The surface this antibody Fv covers on its target, a bacterial DUF4377 domain-containing protein, is a patch of strands and loops where nonpolar side chains lie beside several glutamates. All structures and outcomes here come from a predictive model, and real binding may differ.

Target: MKSSLLLGALLLAGCAQGPANQVMEVNDQLAHCVGVAPMKCMQVREESSEPWQLFYQQIEGFAFEPGYRYRLEVAVSEVKNPPADGSSLHYQLVRVIEKQPVR

Starting design: VH: EVQLVQSGAEVKKPGDSLKISCKGSGYTFTDYKIGWVRQKPGKGLEWMGIIDADSSNTRYSPSSLGQVSISVDKSISTAYLQWSSLKASDTAMYYCARASKTKSGFIYEWYIEYWGQGTLVTVSS VL: QSVLTQPPSVSAAPGQKVTISCSGSNSNNESRAFSWYQQLPETAPKLLIYENSKRKSGIPDRFSGSKSGTSATLGITGLQTGDEADYYCGTWRRLFEFWVFGTGTKVTVL

This is the structural model for those sequences.
């Protein structure tokens, strides 16, 4: 029991990435974009006062549904050996703060 | 002592190609990112893009994407900024800068710590 | 799009204090770290403050930085004629992997 608590505390300390978490908004529709080939991208912004930007990456654990506008909390970490022309970041869904239908 | 030494001033005509350089010394070049910053005459600082000196992972500002190319040659600790066809509006001072990681628990935060002396590029007919 | 807004100019007499604000989009990320840069006439910028309030080695303690919410502030006490320069805030936008500078503030010593 004491050993499990020590391991748990070490795991929590080892898993704490600090305040690398980021809030982001996701628009209700994908937009056309061009990666390696034509594709569809999420539209993302850091806050409602900003224009939407094309987001070429996936957010692990997030299942995008057209017709909903989201506010997400996302953990951001660095990718080892990132590609020259792509993102150096990995995005993990922490929680859905808001999910609102747009109709 | 961390130093970023840039290539000398350039006088060019519209349509010319150009490649300017930034050599880093006094640190492990591949541990950091190199950014390029433009300052047009009488204007403020404008970020153009950034490159990871190890992986060559490169990100551009929206205004620089497709307009310039950023690259490194890590074997000689040198970053480059390159145009295939200069415009008069490219007349500016160009700084390279070394970005460093923060230690305040935000592993993925970068700040510009060291600056090169600048390379003046003048593009006129 | 995201713009860090600074006052275009501030001025004060020698020995006085000036403050320079840097405000931008209402970021929901309280962990954003701001830096401050001084550009003396005809010179490259240099780092004054990083991580909101940490002074770069060799910067006098009359330069100070602070952050409240989405706004950052540079303070200069004991203003000297040699402080006449342009000052820029800056921050890393982690989500999109790019850097943003503020609009710049000219400090004039009267």
């Amino acid at each position: 029991m004491k050993s499990s608590l020590l391991l748990g505390a070490l795991l929590l300390a080892g898993c704490a990435q600090g305040p690398a978490n980021q809030v982001m908004e996701v628009n209700d529709q994908l937009a056309h974009c061009v990666g390696v080939a034509p594709m569809k991208c999420m539209q993302v912004r850091e806050e409602s006062s900003e224009p939407w930007q094309l987001f070429y990456q996936q957010i692990e654990g997030f299942a995008f549904e057209p017709g909903y506008r989201y506010r997400l909390e996302v953990a951001v970490s660095e990718v080892k050996n990132p590609p020259a022309d792509g993102s150096s970041l990995h995005y993990q869904l922490v929680r859905v703060i808001e999910k609102q239908p747009v109709r | 002592e961390v130093q970023l030494v840039q290539s000398g001033a350039e006088v060019k005509k519209p349509g010319d190609s150009l490649k300017i350089s930034c050599k880093g010394s006094g640190y492990t070049f591949t541990d950091y990112k190199i950014g390029w910053v433009r300052q047009k005459p009488g204007k403020g600082l404008e970020w153009m893009g950034i490159i990871d000196a190890d992986s060559s992972n490169t990100r551009y500002s929206p205004s620089s994407l497709g307009q310039v190319s950023i690259s490194v040659d890590k074997s000689i600790s040198t970053a480059y900024l390159q145009w295939s066809s200069l415009k008069a509006s490219d007349t500016a001072m160009y700084y390279c800068a070394r970005a460093s990681k923060t230690k305040s628990g935000f592993i993925y935060e970068w700040y510009i710590e060291y600056w090169g002396q600048g390379t003046l590029v003048t593009v006129s007919s | 799009q995201s713009v860090l807004t600074q006052p275009p100019s501030v001025s004060a007499a020698p020995g006085q204090k000036v403050t320079i604000s840097c405000s931008g989009s209402n970021s929901n990320n309280e962990s954003r770290a701001f830096s401050w840069y001084q550009q003396l006439p005809e010179t490259a910028p240099k780092l004054l403050i990083y991580e909101n309030s940490k002074r770069k080695s060799g910067i006098p303690d009359r330069f100070s930085g602070s952050k409240s919410g989405t706004s950052a502030t540079l303070g200069i006490t004991g203003l000297q004629t040699g402080d006449e320069a342009d000052y820029y805030c800056g921050t890393w936008r982690r989500l999109f992997e790019f850097w943003v500078f503020g609009t710049g503030t000219k400090v004039t010593v009267l």

Binder residues carry H: or L: for heavy or light chain, target residues have no prefix, and numbering is sequential along each chain. At the start, CDR-L3 lies across Q22, M24, V44 and Y91, light-chain arginines face E46 and E50, CDR-H3 reaches P19 and A20, and CDR-H2 meets the P82–G86 loop. Each mutant is made from, and compared with, the working design, the best so far.

The first mutant is L:L95→E + L:F96→D, in CDR-L3. The leucine rests against Q22, M24, E46 and Y91, the phenylalanine against V44, E46 and Q53. Computationally, it binds less well than the working design. The model cannot place it reliably, plausibly because acids replace nonpolar contacts right beside the acidic E46.

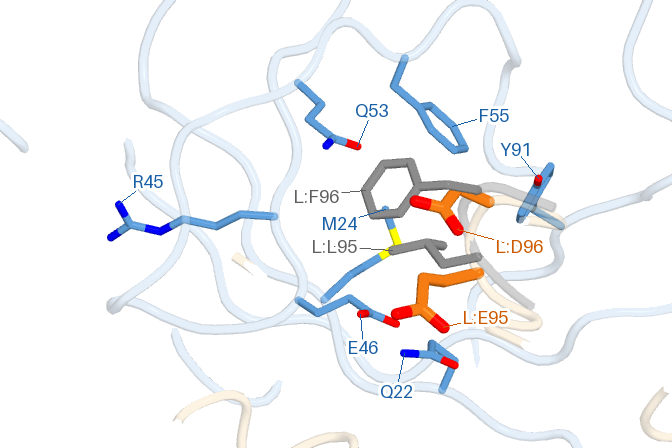
L:L95→E + L:F96→D laid onto the earlier pose near M24, E46 and Y91, with old side chains gray, new ones orange and target residues blue. Each close-up shows one of several predicted models, with close polar atoms joined by dashes; the text goes by what most predictions agree on, which may be fewer bonds.

H:S104→T + H:F106→P alters CDR-H3, where the serine has no steady contact and the phenylalanine leans on P19. The predicted binding outcome is a gain, and this becomes the working design. The proline touches both P19 and A20, while the threonine stays off the target. Proline may stiffen the loop in a useful shape, though neither substitution is tested alone.

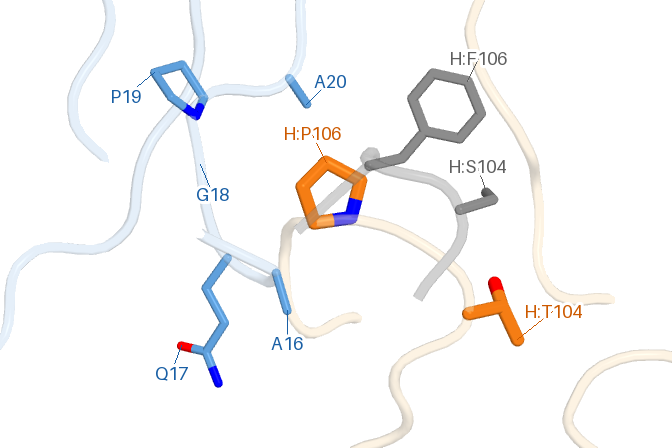
H:S104→T + H:F106→P, with target residues A16 to A20.

H:S55→G + L:L95→S replaces a CDR-H2 serine that grazes A84 and the leucine lying among Q22, M24, E46, F55 and Y91. The computed binding call is a loss. The glycine only brushes V36. L:S95 hydrogen-bonds to Q22 and E46 but gives up M24, F55 and Y91, suggesting that polar bonds do not make up for filling this site.

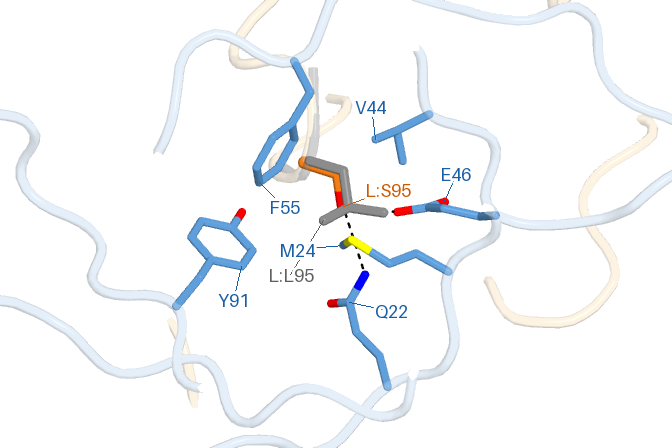
L:L95→S, with Q22, M24, E46, F55 and Y91.

H:R59→D + L:R32→T + L:R94→S removes arginines that respectively lean on Y56, form a salt bridge with E46, and skim A20, Q22, V76, L89 and Y91. In the model, this mutant binds far worse and has no dependable placement. So large a shift toward negative charge probably suits the acidic surface poorly.

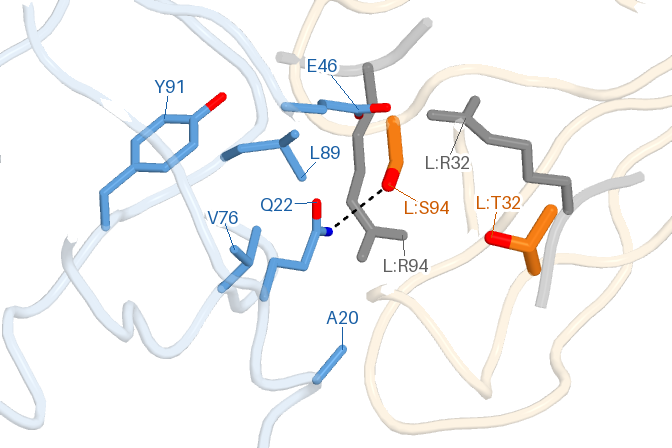
L:R32→T + L:R94→S, with A20, Q22, E46 and V76.

In L:N26→D + L:N29→S + L:R93→S, the old CDR-L1 asparagines hydrogen-bond to E46 and E47 (L:N26) and touch Q22 (L:N29), while the arginine pairs with E46 and E50. Against the working design, the expected binding outcome is a loss. The aspartate keeps only the backbone bond to E47, and neither serine holds a contact. Losing the salt bridges while adding an acid is a likely cost.

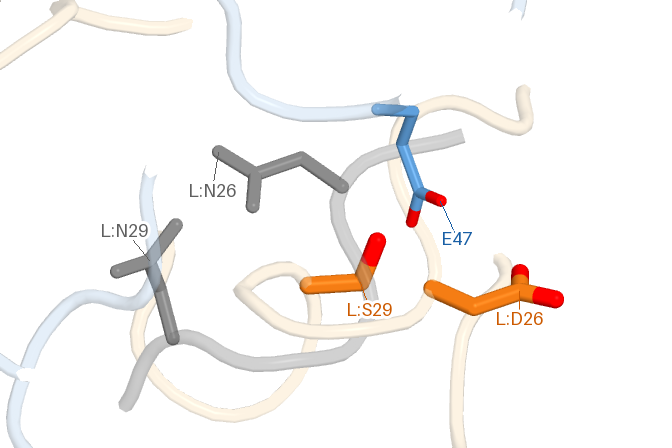
L:N26→D + L:N29→S near E47, with the old binder laid onto the new pose.

H:Y108→M + L:R32→K + L:R93→T changes a CDR-H3 tyrosine whose backbone bonds to E78, along with the arginines paired with E46 and, for L:R93, also E50. The predicted binding call is a large loss. Lysine preserves its salt bridge, but the threonine hardly reaches E46 and the methionine only skims E78. The missing L:R93 charge may again contribute.

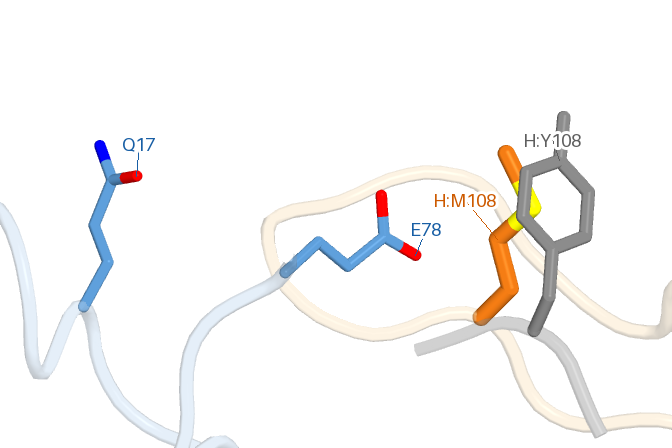
H:Y108→M, with Q17 and E78.

H:I107→A + L:L95→I involves an isoleucine lying along V76, S77 and E78, and the leucine among Q22, M24, E46, F55 and Y91. Computationally, this mutant binds comparably to the working design, which is retained. The alanine just reaches V76. L:I95 keeps Q22, M24 and E46 and bonds to Y91 through its backbone, so a similar aliphatic side chain seems acceptable here.

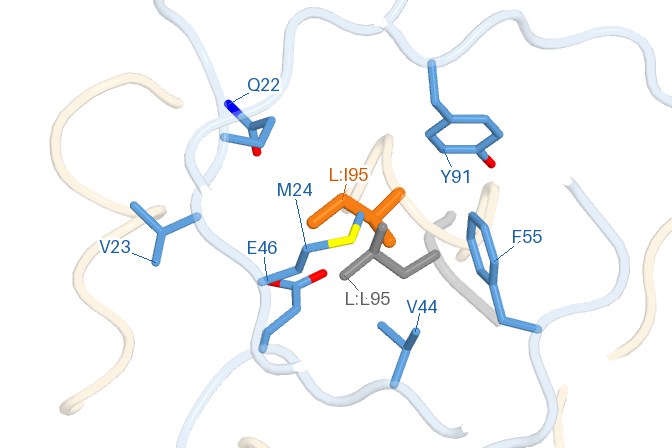
L:L95→I, with Q22, M24, E46, F55 and Y91.

H:R59→W + L:R94→F puts aromatics in place of the arginine on Y56 and the one loosely meeting A20, Q22, V76, L89 and Y91. The modelled binding outcome is a wash, and neither is kept. The pose shifts, with the phenylalanine settling against A20, Q22 and V76 and the tryptophan finding no steady partner. These arginines appear dispensable, although a gain at one position could mask a loss at the other.

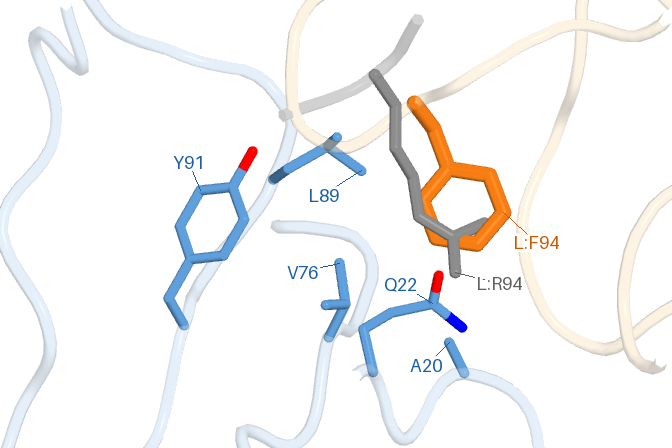
L:R94→F, with A20, Q22, V76, L89 and Y91.

L:N26→F + L:F96→R replaces the asparagine bonded to E46 and E47 and the ring resting on V44 and Q53. The computed binding call is a large loss. No reliable pose emerges. Putting a ring on a polar site and a charge on a partly nonpolar one probably mismatches both, despite the target's nearby acids.

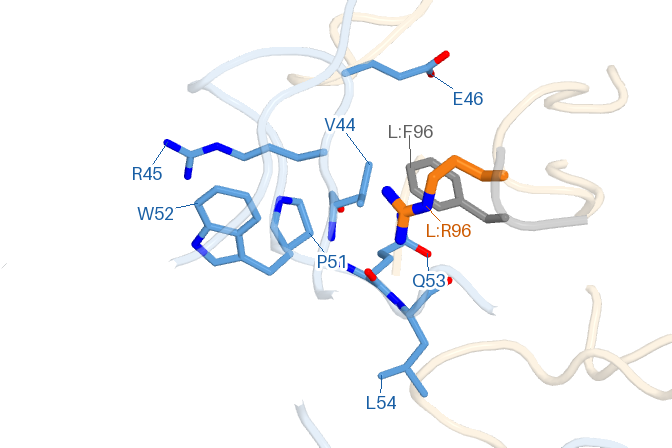
L:F96→R laid onto the earlier pose, with V44, R45, E46 and Q53.

L:N29→T + L:F96→P changes the asparagine against Q22 and that same ring on V44 and Q53. The model has this mutant binding less well than the working design. Proline touches V44, Q53, L54 and F55, but the threonine is out of contact and L:L95 leaves E46. Proline may distort CDR-L3, or the loss of L:N29 may be the greater cost.

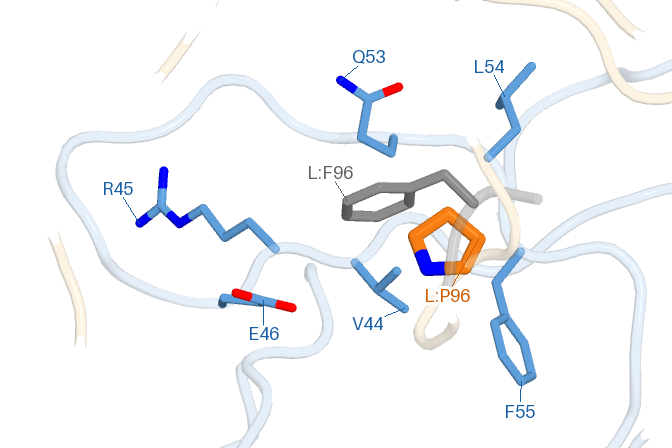
L:F96→P, with V44, Q53, L54 and F55.

H:A53→P + L:R94→I changes a CDR-H2 alanine with no steady contact and the arginine skimming the patch around Q22 and V76. The predicted binding outcome is a large gain, making this the working design. The isoleucine sits against Q22 and V76, and H:I107 picks up A20. A compact nonpolar side chain may fit better than arginine, but the proline, though off the target, could also help by shaping its loop.

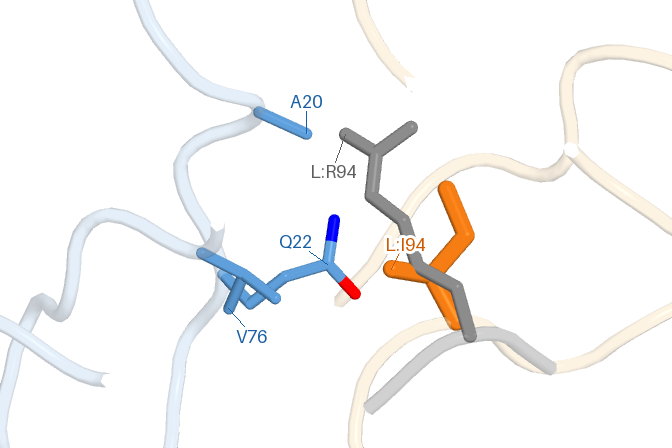
L:R94→I near A20, Q22 and V76, with the old binder laid onto the new pose.

In H:N57→D + H:Y108→V, the old CDR-H2 asparagine bonds to the G86 backbone, and the tyrosine both touches and bonds to E78. The expected binding call is a large loss. Valine keeps the E78 contacts, but the pose shifts, CDR-H2 moves to V34, G35 and V36, and L:E97 loses its bond to S88. Aspartate's side chain cannot donate a hydrogen bond as asparagine's does, which may release the G86 loop.

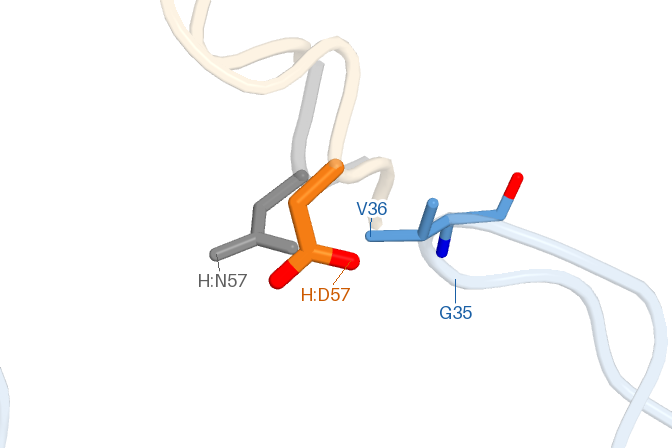
H:N57→D near G35 and V36, with the old binder laid onto the new pose.

H:P106→S + H:Y108→F + L:N29→D replaces the proline on P19 and A20, the tyrosine on E78, and an asparagine that now touches Q22 and hydrogen-bonds to V23 and E46. Computationally, binding compares unfavorably with the working design. The serine only grazes A20, the phenylalanine touches E78 without the backbone bond, and the aspartate loses its contacts, perhaps repelled by E46.

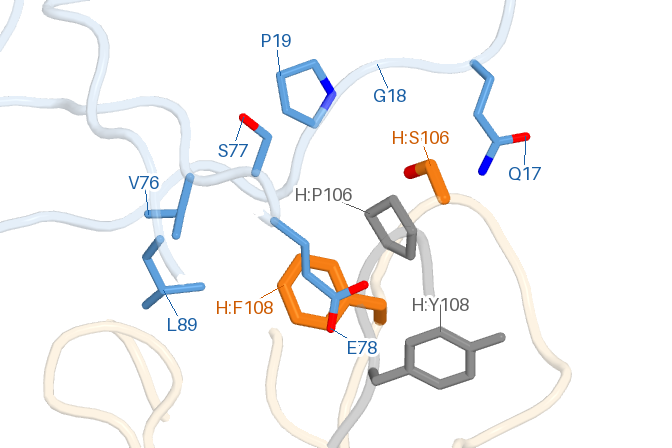
H:P106→S + H:Y108→F, with P19, V76, S77 and E78.

H:N57→T + L:E97→S shortens the asparagine bonded to G86 and a CDR-L3 glutamate that bonds to S88 and lies against L89. The modelled binding outcome is a loss. The new residues only brush A84 and L89, respectively, and are probably too short to hold this target loop.

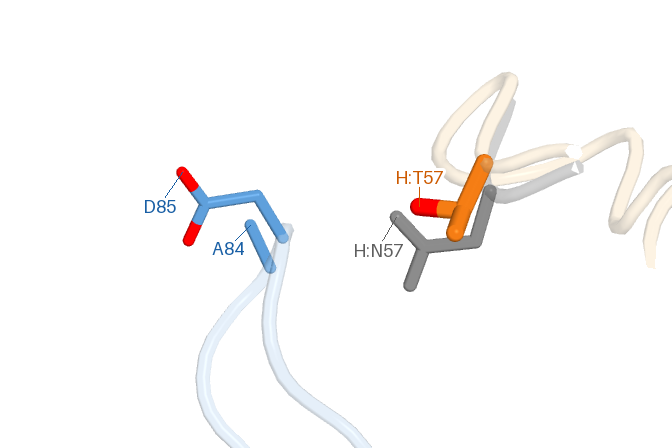
H:N57→T near A84 and D85, with the old binder laid onto the new pose.

H:I107→A + H:Y108→L + L:L95→I changes the isoleucine along A20, V76, S77 and E78, the tyrosine on E78, and the leucine among Q22, M24, E46 and Y91. The predicted binding call is a gain, and all three are carried forward. H:L108 takes over the isoleucine's patch, H:A107 meets Q17, and H:K101 gains a salt bridge with E78, though H:P106 leaves the target. L:I95 adds a backbone bond to E46. The alanine and isoleucine substitutions were neutral together earlier, which points toward H:L108, but the background has changed since.

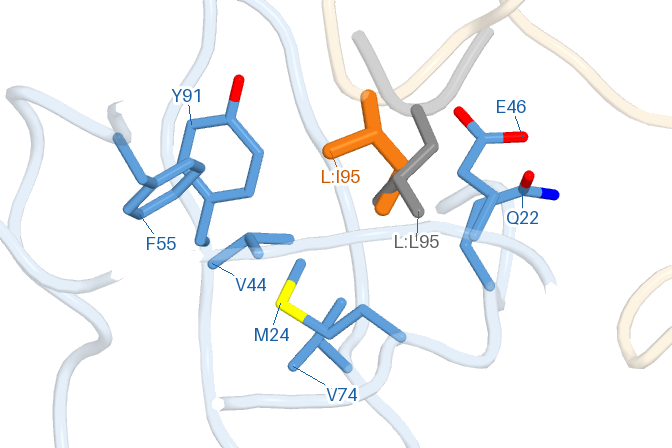
L:L95→I, with Q22, M24, E46 and Y91.

H:K103→T + L:R93→S removes a CDR-H3 lysine that grazes Q17 and the arginine paired with E46 and E50. In the model, this mutant binds less well than the working design. The threonine makes no steady contact, and the serine offers only a hydrogen bond to E46. With the lysine so peripheral, the lost salt bridges are the likelier cause.

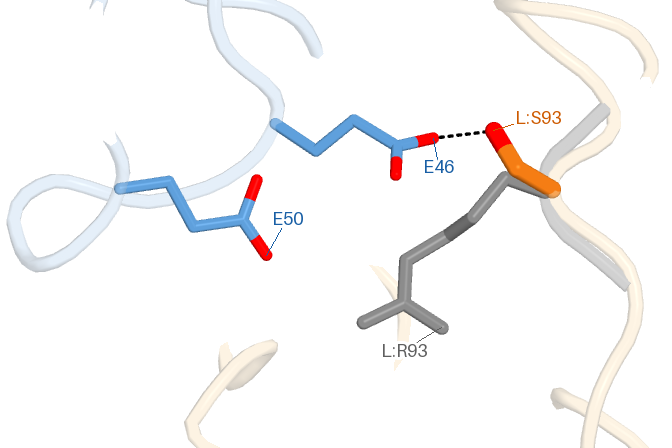
L:R93→S, with E46 and E50.

H:S56→L + H:W110→Y changes a CDR-H2 serine that brushes A84 and a CDR-H3 tryptophan without a steady contact. The computed binding outcome is a wash, so the working design stands. The leucine just reaches A84 and the tyrosine E78, suggesting that both lie too far out to matter much.

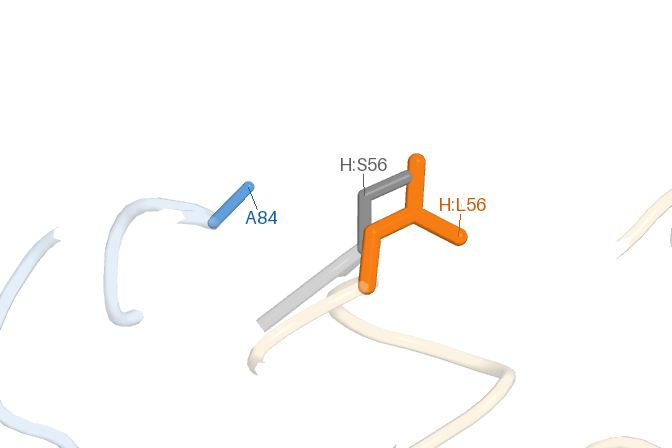
H:S56→L, with A84.

The best design overall carries H:A53→P + H:S104→T + H:F106→P + H:I107→A + H:Y108→L + L:R94→I + L:L95→I. It is predicted to bind far better than the starting design, with a confidently modelled interface.

Final design: VH: EVQLVQSGAEVKKPGDSLKISCKGSGYTFTDYKIGWVRQKPGKGLEWMGIIDPDSSNTRYSPSSLGQVSISVDKSISTAYLQWSSLKASDTAMYYCARASKTKTGPALEWYIEYWGQGTLVTVSS VL: QSVLTQPPSVSAAPGQKVTISCSGSNSNNESRAFSWYQQLPETAPKLLIYENSKRKSGIPDRFSGSKSGTSATLGITGLQTGDEADYYCGTWRIIFEFWVFGTGTKVTVL

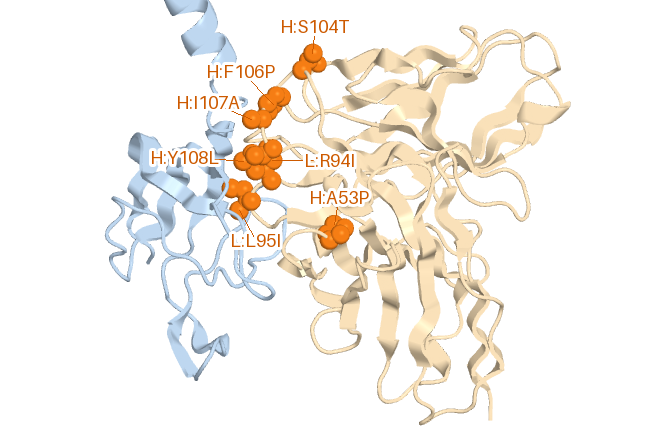
The whole final complex, with the target pale blue, the binder pale orange and the side chains that differ from the start as orange spheres.

Every mutant combines substitutions, so single-position preferences are inferences. The predictions favor a nonpolar center in CDR-L3: isoleucine at L:94 against Q22 and V76, leucine or isoleucine at L:95 against M24, and phenylalanine at L:96 over V44 and Q53. Beside it, they favor positive charge toward the glutamates, with L:R93 facing E46 and E50, L:R32 facing E46 and E47, and H:K101 facing E78.

In CDR-H3, they favor an aliphatic side chain along V76 to E78, supplied by leucine at H:108 next to a small H:107. The prolines at H:53 and H:106 arrive with predicted gains and may act through loop shape. At the edges, the model prefers the hydrogen bonds of L:N29 to V23, H:N57 to G86 and L:E97 to S88. The changes it suggests avoiding are acids near E46, charged or small polar residues at L:95 and L:96, and shorter side chains at L:93 or at those edge positions.